Mutations in a minibinder for prolylcarboxypeptidase

The target is human-type prolylcarboxypeptidase (angiotensinase C, a predicted entry), a serine peptidase that removes the last residue of peptides when proline comes just before it; the chain used here may be one domain. The binder is a 63-residue minibinder. Every structure and every outcome below is computed, and none is measured in a laboratory.

Target sequence: MGCWALLLLPFLSLGAATTIRPRLKTLGSPHLSTNTPDPAVPSSYSVHYFQQKVDHFGFSDTRTFKQRYLVADKHWQRNGGSILFYTGNEGDIVWFCNNTGFMWDVAEELKAMLVFAEHRYYGKSLPFGRDSFKDSQHLNFLTSEQALADFAELIRHLKETIPGTEGQPVIAIGGSYGGMLAAWFRMKRCADT
Starting design, the first working design: MEVVVPNPKLRNSPSSIKVEQDDDVVFLRVKTKKAVYNLYLRPLGDDVFVVIGVEREPRDLRR

Here is the predicted structure of the unmutated complex.
């Protein structure tokens, strides 16, 4: 039995298996939330900051910044619930959190913890604070690879620090980072052997 | 290599959730009060799955 067979266990149920031809060109995005906000939804989330690396690929670079992420665990089943993890794109993560219907609807049914992770250089998640856009040297770390590593490291951190999440599925959604996230986790698995 | 068996609590998932797999894609159909969401997931290892597609059926499924 290979490692791949174990990935099915968290999602298996008593249903009959049917061959599925998925539509692979559509990704979850803010536009799939329909943009029909239920008005006046008060914040049902808590704000957190993760001490994130500025440079994930620098050999000796130890600088960090505070990456904002939002947690909504109202529906979360602590000993069996999954994590629904949004990889933020350009923009303030609070804005997205308040304007997505899809994430909230699905989290209720999955008994999942919602995590909305902010993209570096946006919102409050500024690698050099007010100097983040000062010049090309400060912008040097605004790359998709660095942002991808932010999300992967945050996922690891959450699984290590929040009781009840070890061994539970993490469902990551966030448009353009889906394929890159796959590459990152594949490299991590090779390093763990 | 150690084999990690996930908690079987998910085997008793509500009938609003259907899970299937074909090749390296997992299909997750979630029936909510507002819509049915069909999620297409790719396993990444370490119990992480990335959504590679979402379909929304906006019709009300509850009466």
């Amino acid at each position: 039995m290979g490692c791949w067979a174990l990935l099915l266990l968290p999602f298996l149920s008593l249903g009959a298996a049917t061959t599925i031809r998925p539509r692979l060109k559509t990704l979850g995005s803010p536009h799939l939330s329909t943009n029909t906000p239920d008005p006046a939804v008060p914040s049902s989330y808590s704000v957190h900051y993760f001490q994130q690396k500025v440079d994930h690929f620098g050999f000796s670079d130890t600088r960090t910044f505070k990456q904002r992420y939002l947690v909504a665990d109202k529906h979360w089943q602590r000993n069996g619930g999954s994590i629904l993890f949004y990889t933020g794109n350009e923009g303030d993560i609070v804005w997205f959190c308040n304007n997505t219907g899809f994430m909230w609807d699905v989290a209720e049914e999955l008994k999942a913890m919602l995590v909305f992770a902010e993209h570096r250089y946006y919102g409050k998640s500024l690698p050099f604070g007010r100097d983040s856009f000062k010049d090309s040297q400060h912008l040097n770390f605004l790359t998709s690879e660095q942002a991808l590593a932010d999300f992967a490291e945050l996922i690891r951190h959450l699984k290590e620090t929040i009781p009840g999440t070890e061994g539970q599925p993490v469902i990551a959604i966030g448009g353009s980072y889906g394929g890159m996230l796959a590459a990152w986790f594949r490299m991590k698995r090779c390093a763990d052997t | 290599m150690e084999v990690v068996v996930p908690n079987p609590k998910l085997r008793n998932s509500p009938s609003s959730i259907k899970v299937e797999q074909d090749d390296d894609v997992v299909f997750l159909r979630v029936k909510t009060k507002k819509a049915v969401y069909n999620l297409y997931l790719r396993p990444l290892g370490d119990d992480v799955f990335v959504v590679i597609g979402v379909e929304r059926e906006p019709r009300d499924l509850r009466r």

The site on the target combines two helical stretches, Gly101 to Leu110 and Tyr177 to Lys188, with a strand, Val170 to Ile173, and nearby loops. It offers nonpolar surface (Phe102, Leu110, Pro169), acids (Asp105, Glu108, Glu109) and bases (Lys159, Lys188). Each design below alters the working design, which is replaced only when a new design is predicted to be better.

1. Classify the effect of valine 4 to serine, valine 30 to lysine, lysine 34 to tyrosine and aspartate 47 to tyrosine on interface affinity: enhancing, neutral, or detrimental? Prediction: strongly detrimental, so the working design stands. Before the change, binder Val30 rests against target Glu109, Lys34 forms salt bridges with target Asp38 and Asp105, and Asp47 pairs backbone to backbone with target Val170; Val4, in a loop, has no steady contact. Afterwards the model finds no placement it trusts, so no new contacts can be read. Losing the positive charge of Lys34 beside target acids probably hurts, but four mutations share the result.

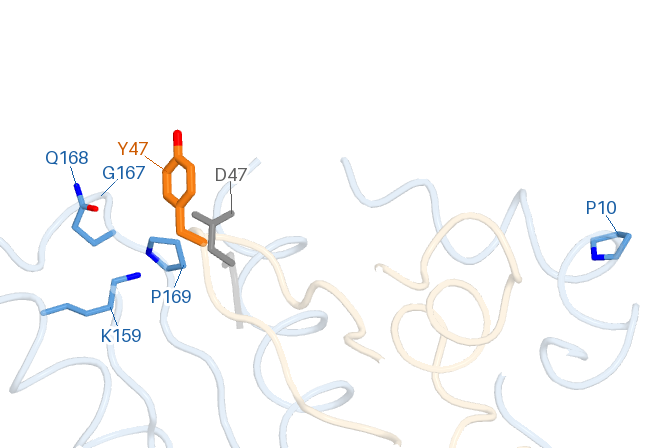
Aspartate 47 to tyrosine, with the old side chain gray, the new one orange and the target's residues, including Lys159 and Pro169, blue. In every panel, a dashed line is a polar contact in that particular model; the text follows the consensus of the predictions, so the two can differ.

2. Predict the outcome of leucine 39 to tyrosine and isoleucine 52 to leucine on complex formation with the target. Prediction: complex formation is strongly disfavoured, and the working design is kept. These strand residues sit against target Phe102 (Leu39) and target Leu24 (Ile52). With both changed, the binder loses any trusted placement. Tyrosine's extra size and hydroxyl may suit the nonpolar spot at 39 poorly, but the contacts cannot separate the two mutations.

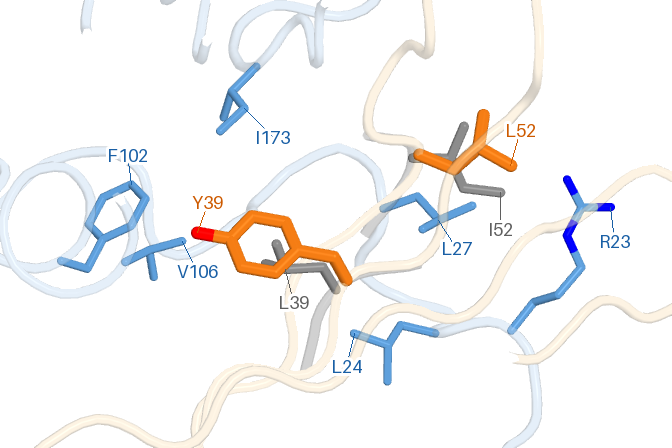
Leucine 39 to tyrosine and isoleucine 52 to leucine, near target Leu24 and Phe102.

3. Estimate whether proline 8 to leucine and valine 54 to isoleucine together improve, impair, or maintain binding. Prediction: likely improve, and both mutations enter the working design. Pro8, in a loop, has no steady contact, whereas Leu8 lies against target Pro169. On the last strand, Ile54 keeps the contact of Val54 with target Phe102 but gives up target Leu32. The pose shifts: the Arg11 side chain now hydrogen-bonds to the backbone of target Asn79, while Tyr40 leaves target Pro22. The added nonpolar contact at 8 plausibly helps, though the mutations are not tested apart.

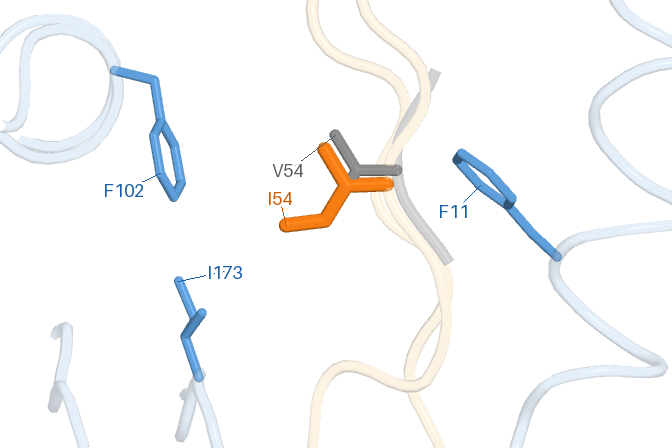
Valine 54 to isoleucine, near target Phe102 and Ile173.

4. I'm worried leucine 41 to valine and glutamate 57 to alanine might wreck binding. Should I be? Prediction: yes, binding is expected to worsen, and the working design does not change. Leu41 sits on target Ile171, which the shorter Val41 only grazes. Glu57 loses its contact with target Trp4. In the shifted pose, Thr32 and Tyr37 gain hydrogen bonds to target Asp105, but Lys34 loses its salt bridge there and Leu28 leaves target Leu110. Reduced nonpolar reach at 41 may contribute.

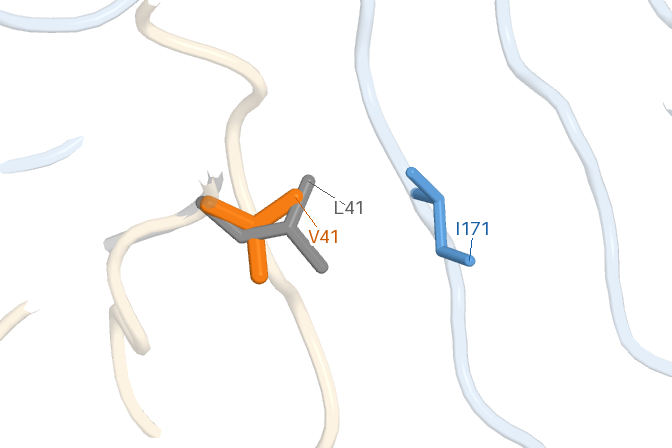
Leucine 41 to valine, beside target Ile171.

5. Categorise leucine 28 to histidine with tyrosine 37 to phenylalanine: affinity-enhancing, affinity-reducing, or affinity-neutral. Prediction: strongly affinity-reducing; the working design remains. Leu28 lies against target Leu110, and His28 hardly reaches it. Phe37 keeps Tyr37's contacts with target Phe102 and Val106. Elsewhere, Leu8 loses target Pro169, Arg11 loses the Asn79 backbone and Ser16 loses its hydrogen bond to target Glu109, while Val30 gains target Leu110. A polar histidine probably suits a leucine neighbour less well than leucine does.

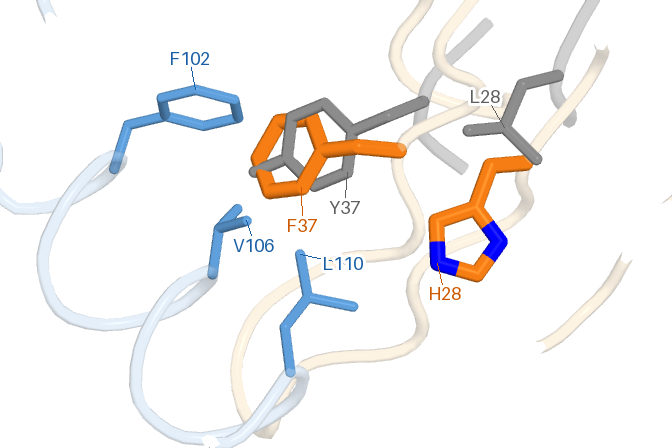
Tyrosine 37 to phenylalanine and leucine 28 to histidine, near target Phe102, Val106 and Leu110.

6. I'm sorry to bother you, but could you say whether serine 13 to arginine, leucine 44 to tryptophan, glutamate 55 to isoleucine and glutamate 57 to valine make a favourable change for binding the target? Prediction: no, markedly unfavourable, and the working design is retained. Leu44 nestles among target Tyr177, Met180, Leu181 and Trp184. Trp44 loses Tyr177 but gains target Ala152 and a side-chain hydrogen bond to the backbone of Met180. Positions 13 and 55 have no steady contact before or after; Glu57 loses target Trp4, and Leu41 loses target Ile171. These contacts do not explain so large a drop.

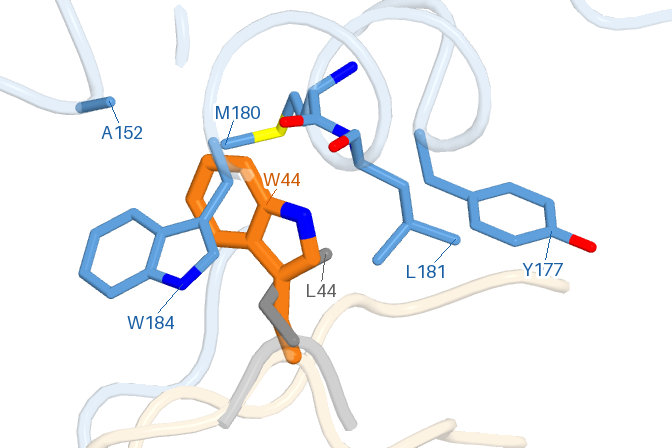
Leucine 44 to tryptophan, among target Tyr177, Met180, Leu181 and Trp184.

7. Classify the effect of asparagine 12 to aspartate and valine 48 to glycine on interface affinity: enhancing, neutral, or detrimental? Prediction: strongly detrimental, leaving the working design in place. Val48 fills space against target Ile155, Val170 and Trp184; Asn12 merely grazes target Gln77 and Lys111. The changed binder has no trusted placement. Glycine has no side chain to replace valine's nonpolar contacts, a likely part of the loss, although Asn12 changes too.

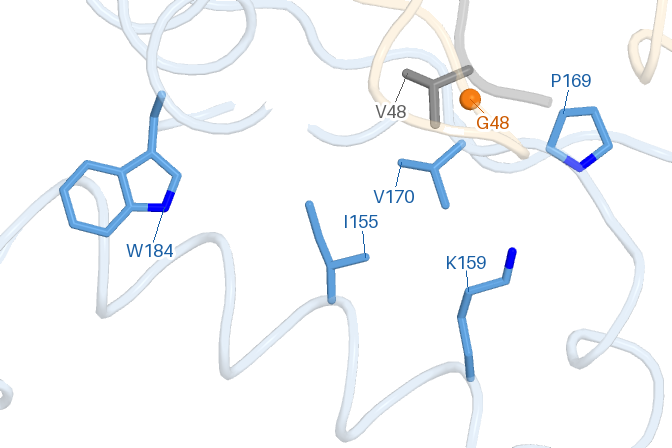
Valine 48 to glycine, near target Ile155, Val170 and Trp184.

8. Predict the outcome of lysine 9 to arginine, leucine 10 to phenylalanine, aspartate 46 to glutamate and phenylalanine 49 to threonine on complex formation with the target. Prediction: complex formation is strongly disfavoured, and the working design holds. Asp46 contacts target Trp184, forms a salt bridge with target Lys188 and uses its backbone to hydrogen-bond to target Lys159; Glu46 only grazes Lys159 and Pro169. Thr49 keeps Phe49's backbone pairing with target Val170 and Ala172 but loses its ring's contact with Pro169. Phe10 settles on target Leu110, and Arg9 still makes only slight contact. Lost aromatic surface at 49 is one plausible cause among four mutations.

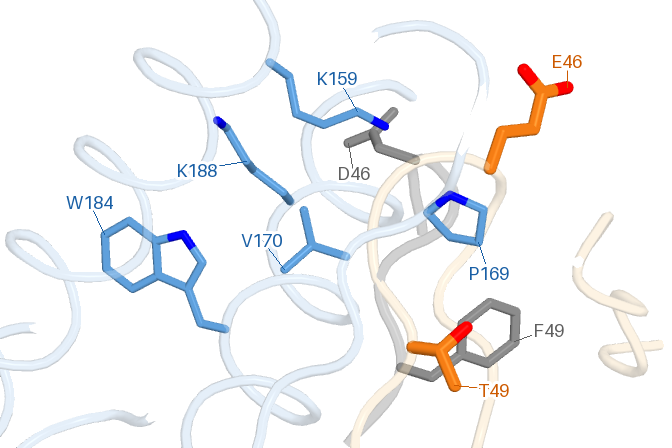
Phenylalanine 49 to threonine and aspartate 46 to glutamate, near target Lys159, Pro169 and Lys188.

9. Estimate whether asparagine 12 to serine, proline 43 to lysine, glutamate 55 to proline and glutamate 57 to lysine improve, impair, or maintain binding. Prediction: likely impair, so the working design carries on. Ser12 gains hydrogen bonds to target Glu109, including its backbone. Against that, residue 43 loses its backbone hydrogen bond to target Tyr177, Glu57 loses target Trp4, and Lys34 loses its salt bridge with target Asp105. Residue 55 has no steady contact either way. The losses may outweigh the gain, but no single mutation can be blamed.

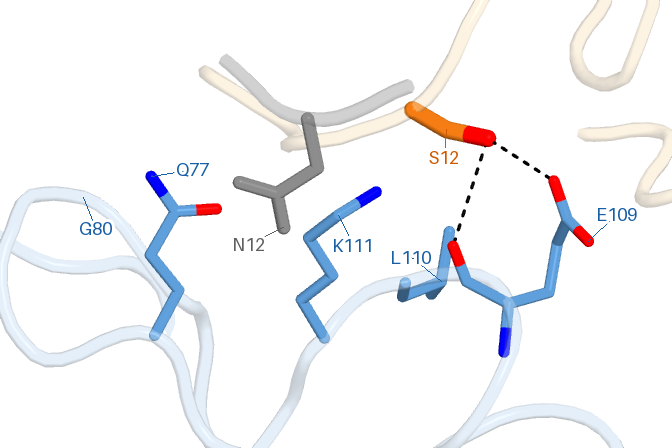
Asparagine 12 to serine, near target Gln77, Glu109 and Lys111.

10. I'm worried valine 25 to alanine and aspartate 46 to glutamate might wreck binding. Should I be? Prediction: yes, binding is expected to worsen, and the working design is not replaced. Residue 25 touches nothing steadily before or after. Glu46 loses every steady contact that Asp46 has with target Lys159, Trp184 and Lys188, although Asp47 gains a salt bridge with Lys159. Arg11 and Leu41 also lose their contacts. Both acids carry the same charge, so the longer side chain of glutamate may be what fits poorly.

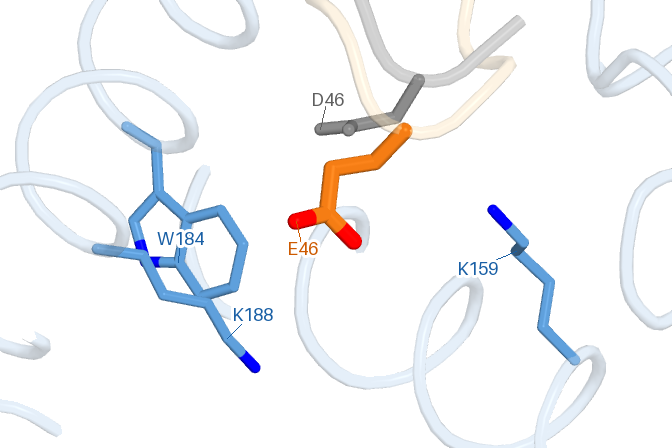
Aspartate 46 to glutamate, near target Lys159, Trp184 and Lys188.

11. Categorise tyrosine 40 to valine, arginine 42 to leucine, isoleucine 54 to alanine and glutamate 55 to phenylalanine: affinity-enhancing, affinity-reducing, or affinity-neutral. Prediction: affinity-reducing; the working design persists. Val40 gains target Leu24 and Phe55 grazes target Leu27. Leu42 loses target Tyr177, while Ala54 loses target Phe102 but gains backbone pairing with target Gly28. Lys34's salt bridge with target Asp105 also goes. Alanine's small size plausibly costs nonpolar contact at 54, though the mutations act together.

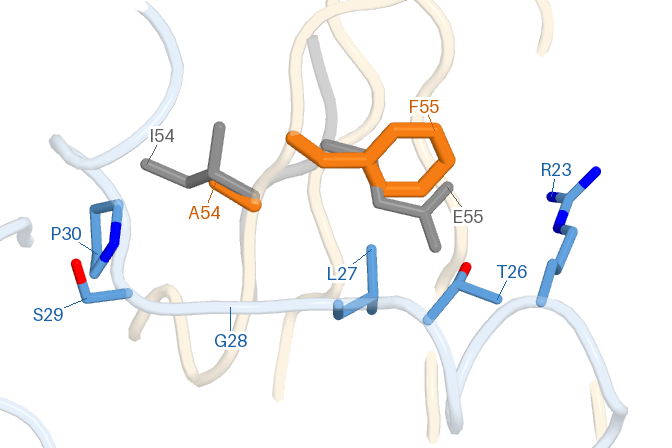
Isoleucine 54 to alanine and glutamate 55 to phenylalanine, near target Leu27 and Gly28.

12. I'm sorry to bother you, but could you say whether lysine 9 to histidine, isoleucine 17 to arginine, tyrosine 37 to methionine and glutamate 57 to leucine make a favourable change for binding the target? Prediction: no, unfavourable, and the working design stays. The binder adopts a different pose. Ile17 gives up target Leu110 when it becomes arginine, Glu57 gives up target Trp4, and residue 9 loses its slight contacts. Met37 still meets target Phe102 and Val106. A charged arginine is a poor match for a leucine surface, which may matter here.

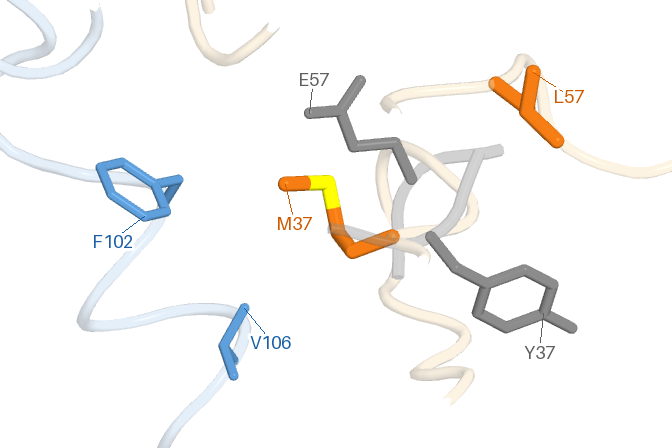
Tyrosine 37 to methionine and glutamate 57 to leucine, with target Phe102 and Val106.

13. Classify the effect of serine 16 to threonine and glycine 53 to valine on interface affinity: enhancing, neutral, or detrimental? Prediction: detrimental, with no change to the working design. Thr16 keeps Ser16's hydrogen bond to target Glu109 and adds contact with it, and Val53 gains target Arg23. Tyr37 also gains target Asp105, while Leu28 loses target Leu110. With gains outnumbering losses, the contacts leave the result largely unexplained.

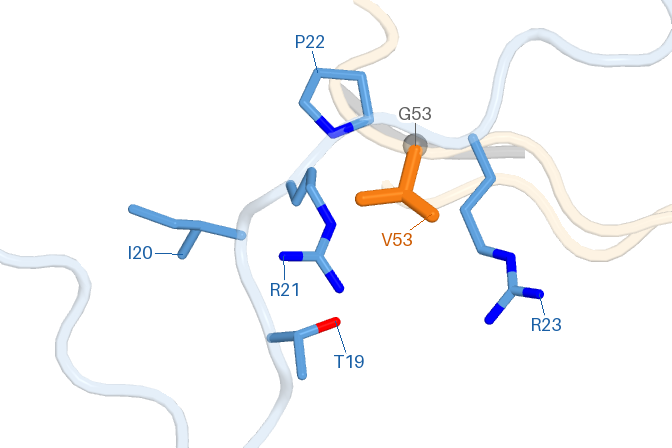
Glycine 53 to valine, near target Arg23.

14. Predict the outcome of lysine 34 to glutamine and aspartate 46 to histidine on complex formation with the target. Prediction: complex formation is disfavoured, and the working design is unchanged. Gln34 still touches target Asp105 but loses the salt bridge. His46 only skims target Lys159, losing Trp184 and the salt bridge with Lys188. Tyr37 and Asp47 gain polar contacts with target Asp105 and Lys159 respectively. Replacing two charged partners with side chains that lack those charges is a reasonable explanation.

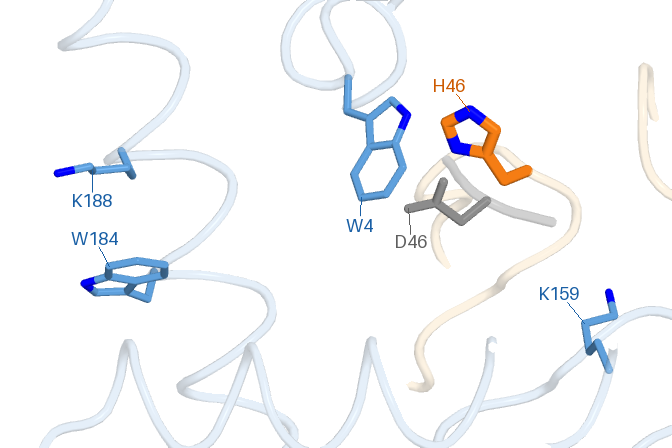
Aspartate 46 to histidine, near target Lys159, Trp184 and Lys188.

15. Estimate whether leucine 8 to valine, serine 16 to isoleucine, lysine 31 to asparagine and valine 51 to isoleucine improve, impair, or maintain binding. Prediction: likely impair, and severely; the working design survives. Val8 loses target Pro169. Ile16 swaps the hydrogen bond to target Glu109 for contact with target Leu110, where Ile17 and Leu28 lose their places. Residue 31 still just grazes Glu109. Ile51 keeps its backbone pairing with target Ala172 and adds target Phe102 and Ile171. Valine's shorter reach at 8 may contribute, but the size of the drop is not explained.

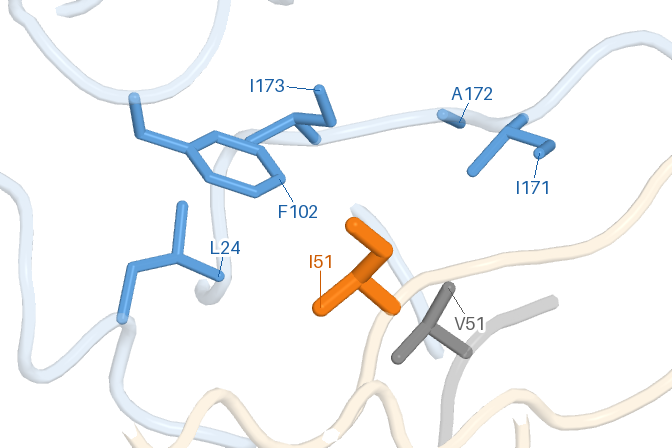
Valine 51 to isoleucine, near target Phe102, Ile171 and Ile173.

16. I'm worried leucine 8 to methionine and aspartate 47 to arginine might wreck binding. Should I be? Prediction: yes, binding is expected to worsen, and the working design remains in use. Met8 keeps target Pro169 and adds Ile171. Arg47 keeps the backbone pairing with target Val170, and its side chain gains a hydrogen bond to the backbone of target Gly167. Tyr40 gains target Leu24. The listed contacts mostly improve, so they do not account for the result.

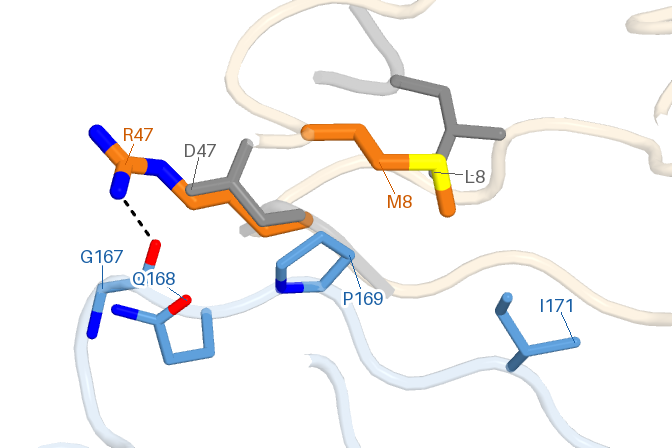
Aspartate 47 to arginine and leucine 8 to methionine, near target Gly167, Pro169 and Ile171.

17. Categorise leucine 8 to glutamine with arginine 42 to methionine: affinity-enhancing, affinity-reducing, or affinity-neutral. Prediction: affinity-reducing, so the working design is kept. Gln8 loses target Pro169, and Met42 trades Arg42's contact with target Tyr177 for a slight touch on Ala182. Arg11 and Leu28 lose their contacts too. Polar glutamine probably suits the nonpolar proline less well than leucine does.

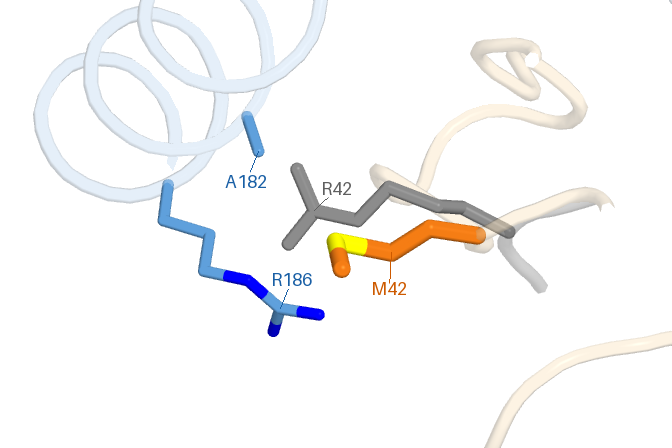
Arginine 42 to methionine, near target Ala182 and Arg186.

18. I'm sorry to bother you, but could you say whether lysine 31 to arginine, lysine 34 to arginine, glycine 45 to aspartate and leucine 61 to alanine make a favourable change for binding the target? Prediction: yes, favourable, and all four enter the working design. Gly45 only brushes target Trp184; Asp45 hydrogen-bonds to it, lies against it and forms a salt bridge with target Lys188. Arg34 retains the salt bridge with target Asp105. Arg31 still just grazes target Glu109, and residue 61 has no steady contact either way. Asp47 gains a salt bridge with target Lys159, while Asp46 loses its backbone hydrogen bond there. New negative charge near target lysines is a plausible source of the gain, though not an isolated one.

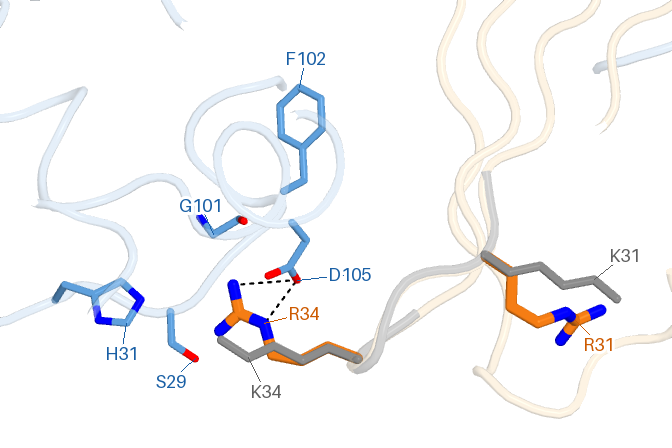
Lysine 34 to arginine and lysine 31 to arginine, near target Asp105 and Phe102.

The last working design is the overall best, predicted to be far better than the start. It carries leucine 8, arginine 31, arginine 34, aspartate 45, isoleucine 54 and alanine 61.

Final design: MEVVVPNLKLRNSPSSIKVEQDDDVVFLRVRTKRAVYNLYLRPLDDDVFVVIGIEREPRDARR

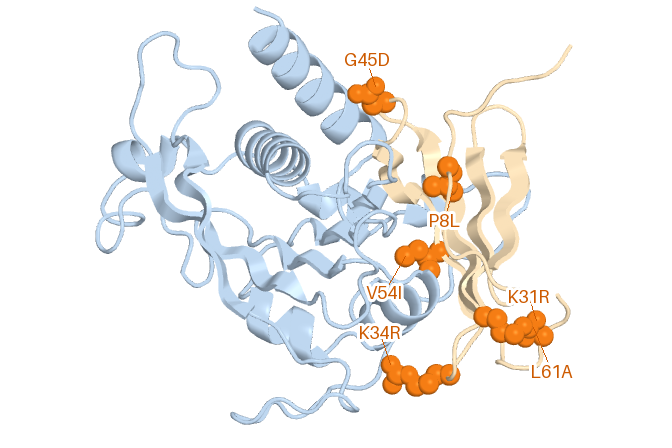
The whole final complex, with the target pale blue, the binder pale orange and the side chains that differ from the start shown as orange spheres.

What does this target want from a binder? The predictions favor a nonpolar core along the binder's strands: Ile17 and Leu28 against target Leu110, Tyr37 and Ile54 against Phe102, Leu41 against Ile171, and Val48 and Phe49 against the strand at Val170 and its neighbour Pro169. Leucine is the best choice tried at 8, and leucine at 44 fares better than the design with tryptophan. Around this core, charge should be matched: a basic residue at 34 for target Asp105, and acids at 45 and 47 for target Lys188 and Lys159. Ser16 supplies a hydrogen bond to Glu109.

The predictions advise against shrinking 41, 48 or 54, putting polar or charged groups at 8, 17, 28 or 49, and removing the positive charge at 34. At 46, glutamate and histidine both appear only in weaker designs. Because every design combines mutations, these are leanings rather than proven single effects, and added contacts alone do not guarantee a better prediction.